# A helical minibinder against a PqqD family protein

## The starting design

The starting design is a 75-residue minibinder whose three helices lie against a PqqD family protein from Hypericibacter adhaerens. All structures and binding effects described here are computed, not measured.

Target sequence: MFYRIPPNRVSHERLGDEVIIINLEKGAYYSGSGSAADLWTLLAAGASLDQLIDLLSRQYGLSAPEIRGDVERCIQSLIAADIIQPAGDGLSSAILVLPEAEERRWQAPGFDEYTDMWDLIKLDPIHDVDETGWPHAAPTAKL

Starting binder sequence: SEAEKQAELARLRQEMMDNWLGMARSSKKNGPESMKRAAEASPDDPTLNPELREAKRHYQDFLEYSRQYQAVAAQ

Predicted starting complex, target first:
């Protein structure tokens, strides 16, 4: 199983051991570190589920069965948050690398959700073109 | 043309996402109350360090690109 990141509503960056992900449609951002940042880095590079599990197990010195459930649960949460979508099989010839790290210790990967900036946008009526200041973009209609 | 309109909407959406990401980074690093104060502060507020000034620029740019997006979408 491969995944795609919706390019018209999701953006992300990695800074050291942390990834920040935004979803413009949700008015939310997400933060993950350590194993979550590594999972995201490989996933954003086009890794399949099996490639994620294989590379993470090697990098963390664990067997695939030890981490598979954690990886699958994290993927399911990202799908539920509309950050990634299933994209079928056999799509990617990606270069799958992680940044160098002094030590990798496995913790179940997870992302925290933050919505605090949505209220901030409401506080600048000078730039507000509607009540929310949010482009009420129908996500798929503007592709 | 419709193609030019869709290209401009895509460009503006990318600018909005980039600035939203910059705001998110600041809110996570500095805390949401610090981000809110930076957004609301006057341009010359001496309490804003360079990181918070950059965060304020991201907020202002996000709102401006959002305004432009809505104007183009309404055409």
């Amino acid at each position: 199983m491969f995944y795609r990141i919706p390019p018209n509503r999701v953006s992300h960056e990695r800074l050291g051991d942390e990834v920040i992900i935004i979803n413009l449609e949700k008015g939310a951002y997400y933060s993950g570190s350590g194993s979550a940042a590594d999972l995201w880095t490989l996933l954003a590079a086009g890794a399949s589920l099996d490639q994620l599990i294989d590379l993470l197990s090697r990098q963390y010195g664990l067997s695939a069965p030890e981490i598979r459930g954690d990886v699958e649960r994290c993927i399911q949460s990202l799908i539920a948050a509309d950050i990634i979508q299933p994209a079928g099989d056999g799509l990617s010839s990606a270069i799958l690398v992680l940044p160098e790290a002094e030590e990798r210790r496995w913790q179940a990967p997870g992302f925290d959700e933050y919505t605090d900036m949505w209220d901030l946008i409401k506080l600048d009526p000078i730039h507000d073109v509607d009540e929310t200041g949010w482009p009420h973009a129908a996500p798929t209609a503007k592709l | 043309s419709e193609a030019e309109k869709q290209a401009e909407l895509a460009r503006l959406r990318q600018e909005m996402m980039d600035n939203w990401l910059g705001m998110a980074r600041s809110s996570k690093k500095n805390g949401p109350e610090s981000m809110k104060r930076a957004a609301e502060a006057s341009p010359d507020d001496p309490t804003l360090n360079p990181e918070l000034r950059e965060a304020k620029r991201h907020y202002q740019d996000f709102l401006e690109y959002s305004r432009q997006y809505q104007a183009v979408a309404a055409q």

Helix 1 supplies most of the interface. Its M17, W20, L21 and A24 cover a largely nonpolar target surface that includes I20, I22, L24, Y29 and M117, while R13, R25 and K28 form salt bridges with the target's E25, E13 and E18, respectively. Helices 2 and 3 meet the target's helical stretch from D116 to L123 and the loop beyond it.

Each variant is built on, and compared with, the best design so far, called the baseline.

## S27E

S27E is predicted to impair binding severely. In the baseline, S27 on helix 1 hydrogen bonds to the target's Y29 and D116 and rests against M117. With glutamate, no reliable bound arrangement emerges. A longer side chain probably fits poorly here, and this one also brings a negative charge close to the target's aspartate. The baseline stands.

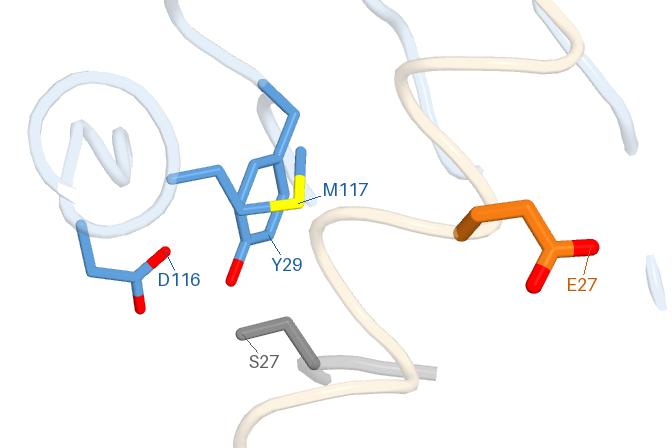
S27E laid onto the baseline pose near Y29, D116 and M117, with the old side chain in gray, the new one in orange and target residues in blue. Dashes in these pictures mark polar contacts in a single prediction; only those that persist from model to model count as bonds in the text.

## E40D and S66Q

Following E40D and S66Q, the binder is expected to bind about as strongly as before. E40 on helix 2 only grazes the target's L123, and the shorter aspartate has no stable contact. On helix 3, Q66 turns a marginal contact into a hydrogen bond with the backbone of the target's I121.

The pose also shifts. The binder's W20 gains the target's N23 and A28, while its A24, K36 and L63 lose M117, L120 and D124, respectively. Gains and losses may cancel, and neither replacement is kept.

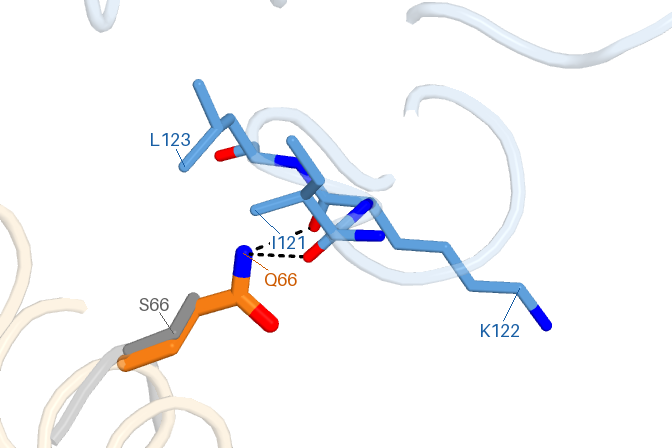
S66Q beside the target's I121, K122 and L123, with the old binder laid onto the new pose.

## M17F and L63E

The binder is altered by M17F and L63E, and its modelled grip loosens greatly, leaving no dependable pose. M17 on helix 1 normally fits among the target's N8, R9, I22 and L24, where a rigid ring may be harder to accommodate than flexible methionine. L63 on helix 3 lies against the target's D124, which could repel a glutamate. Either might be responsible, and both are discarded.

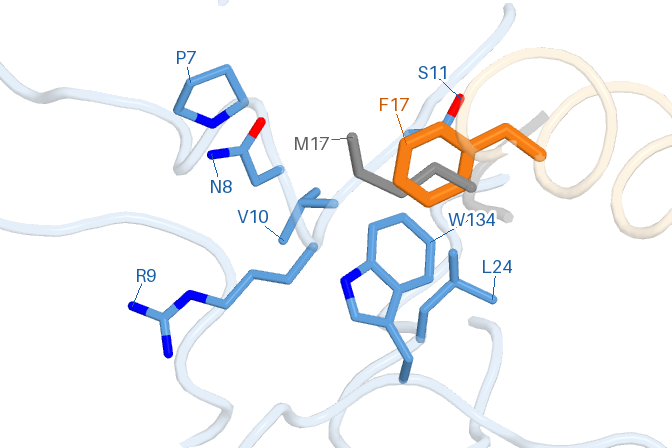
M17F amid the target's P7 to S11, L24 and W134.

## P32F

Predicted binding with P32F worsens sharply. P32 on helix 2 sits against the target's D116, and the variant has no convincing placement on the target. Phenylalanine may be too bulky beside that aspartate, or the helix may depend on proline's backbone constraint. Proline stays.

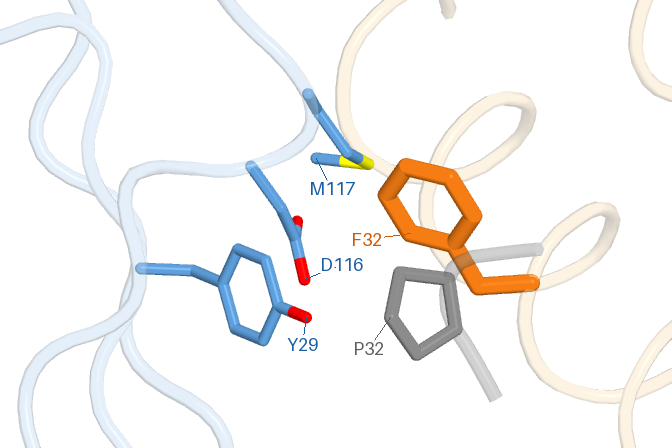
P32F laid onto the baseline pose near the target's Y29, D116 and M117.

## S27I

When S27I is applied, the computed interaction weakens. Isoleucine still touches the target's M117 but has no hydroxyl, and the hydrogen bonds to Y29 and D116 disappear. Together with S27E, this suggests that the position suits a small hydrogen-bond donor better than extra bulk, whether charged or nonpolar. Serine is retained.

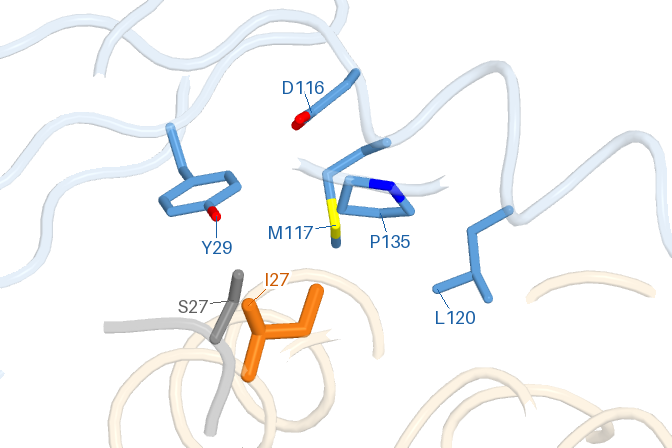
S27I with the target's Y29, D116, M117, L120 and P135.

## A24I

A24I lowers the predicted affinity. The helix 1 alanine touches the target's Y29 and M117, and isoleucine adds I20 and I22. Its binder neighbors lose contacts, however: M17 with the target's I22, L21 with H12, and S27 its hydrogen bond to Y29. The branched side chain seems to gain its own packing by disturbing theirs, so the baseline keeps alanine.

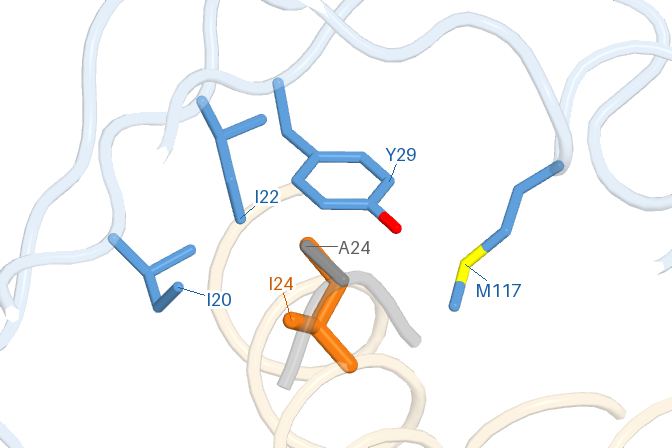
A24I among the target's I20, I22, Y29 and M117.

## Q14Y and S27N

Following Q14Y and S27N, the binder is predicted to bind far more weakly. Q14 on helix 1 only brushes the target's P7, whereas S27 bonds to Y29 and D116, and the variant adopts no trustworthy pose. Asparagine can donate hydrogen bonds but is larger than serine. The result fits a tight site at binder position 27, although the tyrosine may contribute. Neither is carried forward.

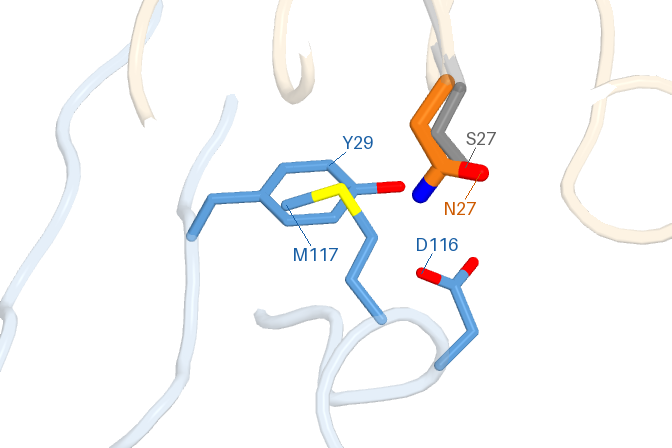
S27N laid onto the baseline pose near the target's Y29, D116 and M117.

## F62P

The replacement F62P greatly loosens the binder's predicted hold. F62 on helix 3 fills a hydrophobic patch formed by the target's L24, I121 and W134, and with proline the complex cannot be modelled reliably. Proline removes the ring and lacks the backbone amide hydrogen that a helix needs, so both packing and fold may suffer. The baseline is unchanged.

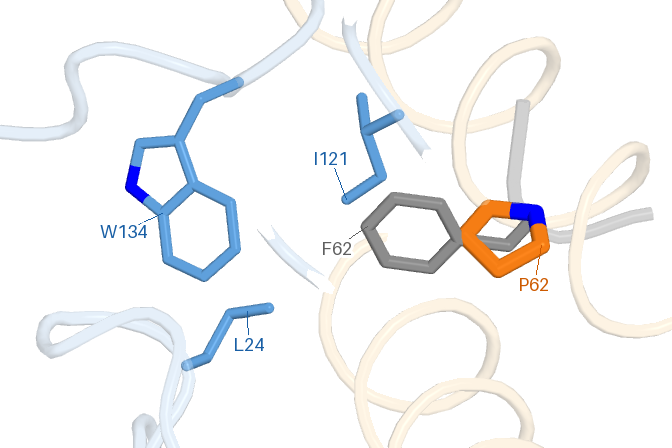
F62P laid onto the baseline pose by the target's L24, I121 and W134.

## M23F

Computed binding with M23F falls steeply. M23 on helix 1 leans on the target's M117, and the variant finds no well-defined pose. Both side chains are hydrophobic, so the likely difficulty is shape: methionine can bend around its neighbors as a ring cannot. Methionine remains.

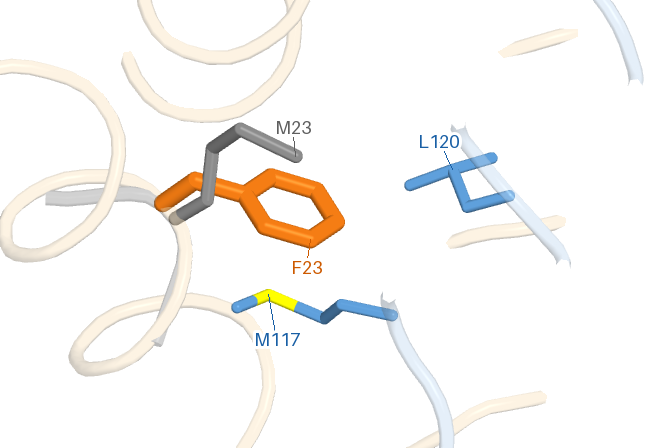
M23F laid onto the baseline pose near the target's M117 and L120.

## M16I and Y59F

When M16I and Y59F are applied, binding is expected to weaken. On helix 1, position 16 exchanges the target's P135 for L24, and the binder's F62 loses its own contact with L24. On helix 3, F59 lies against the target's L120 as tyrosine does, but lacks the hydroxyl. Isoleucine may be displacing F62, though the paired replacements cannot be separated. Both are dropped.

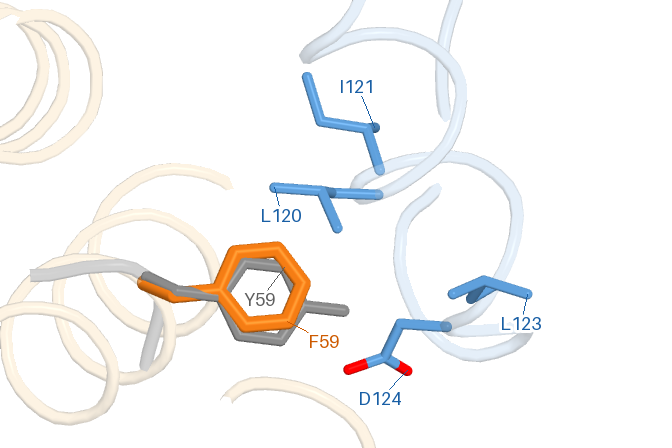
Y59F beside the target's L120, I121, L123 and D124.

## K28R

K28R improves predicted binding. The helix 1 lysine forms a salt bridge with the target's E18 and touches I20, S31 and Y114. Arginine preserves these interactions, reaches Y29 and adds a hydrogen bond to Y114. Its broad, flat guanidinium group can engage several partners at once, which plausibly outweighs the packing lost between the binder's S27 and K36 and the target's Y29 and L120. This variant becomes the baseline.

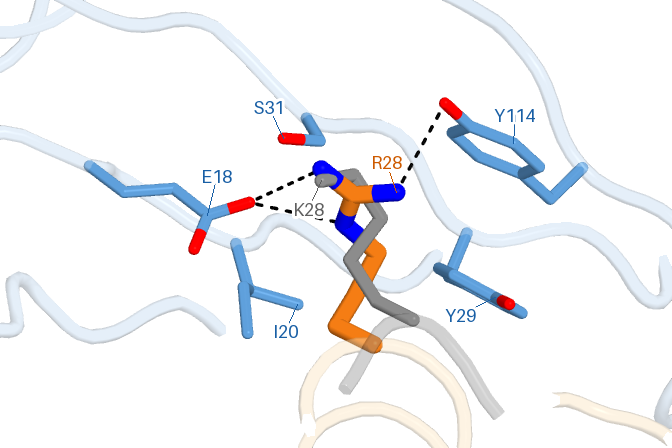
K28R among the target's E18, I20, Y29, S31 and Y114.

## F62V and Y69E

Following F62V and Y69E, modelled binding is much weaker. In the new baseline, F62 rests on the target's L24 and I121, whereas valine scarcely reaches I121. Position 69, further along helix 3, has no stable target contact before or after. Lost hydrophobic filling is the simpler explanation and agrees with F62P, but an effect of the added negative charge cannot be excluded. The baseline keeps K28R alone.

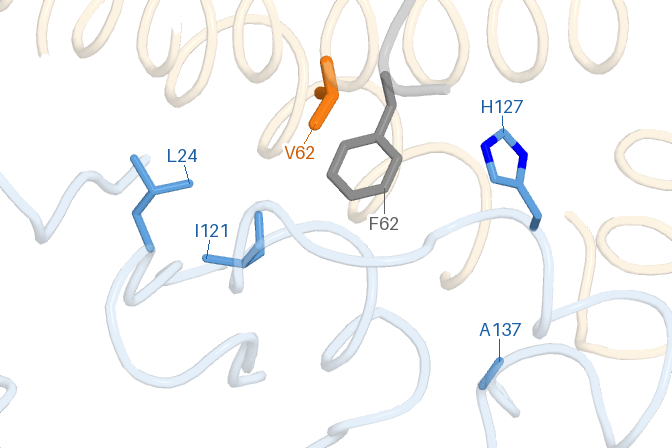
F62V with the target's L24, I121, H127 and A137.

## R13K and S66L

With R13K and S66L, the binder's predicted grip slackens drastically, and no credible pose remains. R13 on helix 1 hydrogen bonds to the backbone of the target's N8 and pairs with E25. Lysine retains the charge but has less reach and fewer donor groups. S66 only skims the target's H127 and P135, where leucine might crowd the loop. The cause is unresolved, and neither replacement is adopted.

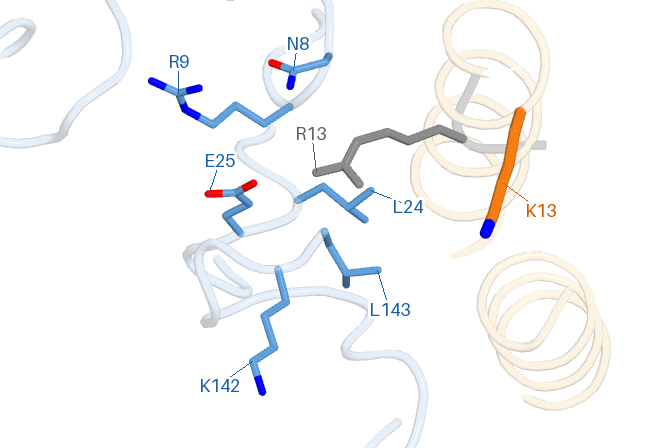
R13K laid onto the baseline pose near the target's N8, R9, L24 and E25.

## W20F and Y69K

Predicted binding with W20F and Y69K improves. In the middle of helix 1, phenylalanine keeps tryptophan's contacts with the target's I22, L24, G27 and M117, gives up I121, and gains A28 and W134. The smaller ring may seat better in this hydrophobic hollow.

K69 makes no stable target contact, but it could act through charge or helix stability, so the gain belongs to the pair. It comes even though the binder's R13 loses its hydrogen bond to the target's N8 and M17 loses touch with S11. Both replacements join K28R in the baseline.

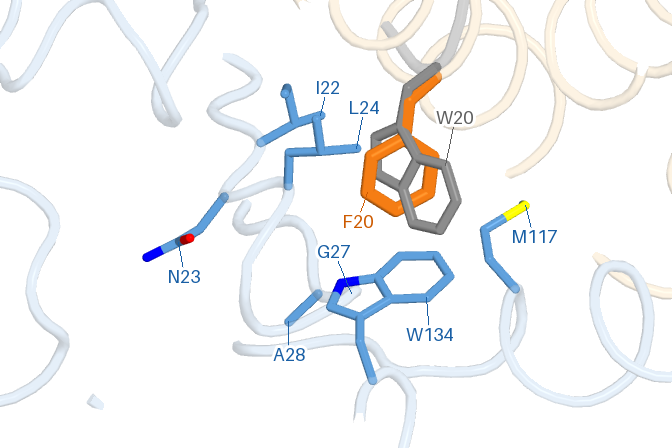
W20F among the target's I22, N23, L24, G27, A28, M117 and W134.

## M17N and M35K

When M17N and M35K are applied, the predicted association weakens greatly, with no reliable pose. M17 spans the target's N8 to V10, I22 and L24, and M35 on helix 2 covers M117 and L120. A short amide and a charged amine are both poor substitutes on such largely nonpolar surfaces, so either could account for the loss. Both methionines stay.

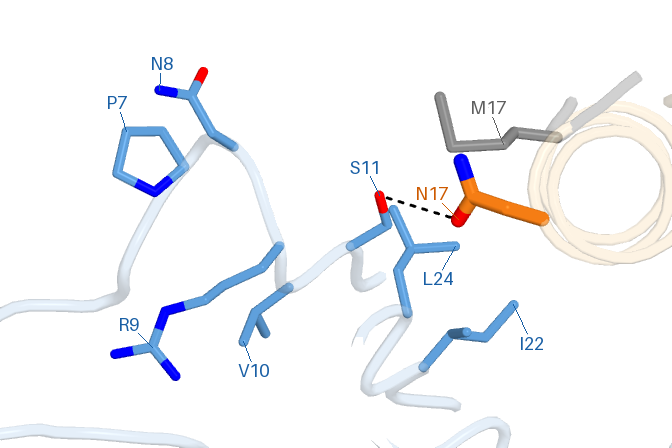
M17N amid the target's P7 to S11, I22 and L24.

## P32F

On the current baseline, P32F again causes a large drop in predicted binding. Proline still lies against the target's D116, and phenylalanine again leaves the pose uncertain. Seeing this in two backgrounds suggests a local constraint of space or backbone shape. The replacement is not kept.

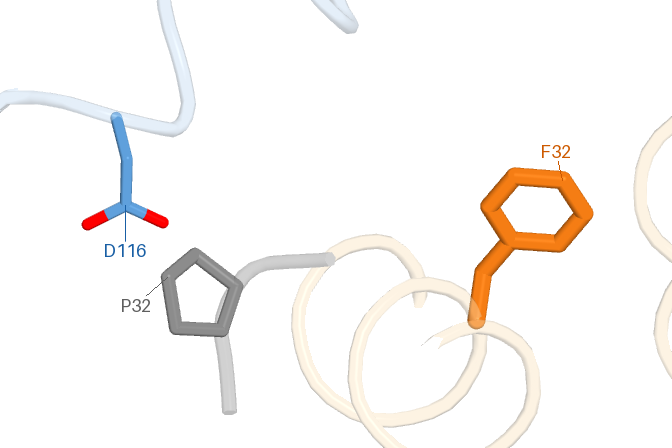
P32F laid onto the baseline pose beside the target's D116.

## The final design

The best design carries W20F, K28R and Y69K. It is predicted to bind far better than the starting design, and its interface is modelled with confidence.

Final binder sequence: SEAEKQAELARLRQEMMDNFLGMARSSRKNGPESMKRAAEASPDDPTLNPELREAKRHYQDFLEYSRQKQAVAAQ

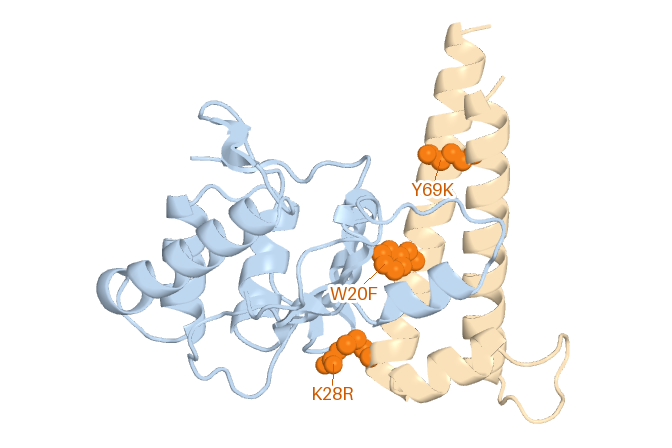
The final complex, with the target in pale blue, the binder in pale orange and the side chains that differ from the start as orange spheres.

## What the target wants from a binder

The predictions favor a closely fitted hydrophobic face on helix 1. Binder positions 17 and 23 suit flexible methionine, position 24 suits alanine, and the best design has phenylalanine at 20 and leucine at 21. Together these cover the target's I20, I22, L24, Y29 and M117. From the other helices, M35 and Y59 meet the target's L120, and position 62 appears to need a large nonpolar ring against L24, I121 and W134.

Around this core, the models favor specific polar partners. Arginine at binder position 28 is the one gain traced to a single replacement, and in the final design it pairs with the target's E18 and hydrogen bonds to S31 and Y114. Serine at 27 bonds to the target's D116, with proline at 32 alongside. The binder's R25 and R67 pair with the target's E13 and D124, although neither is varied here.

The predictions argue against added bulk at binder positions 23, 24, 27 and 32, and against proline at 62. Paired replacements suggest, less firmly, avoiding a small side chain at 62, polar residues at 17 and 35, and negative charge beside the target's D124. Throughout, a side chain's new contacts are best weighed against those its neighbors lose.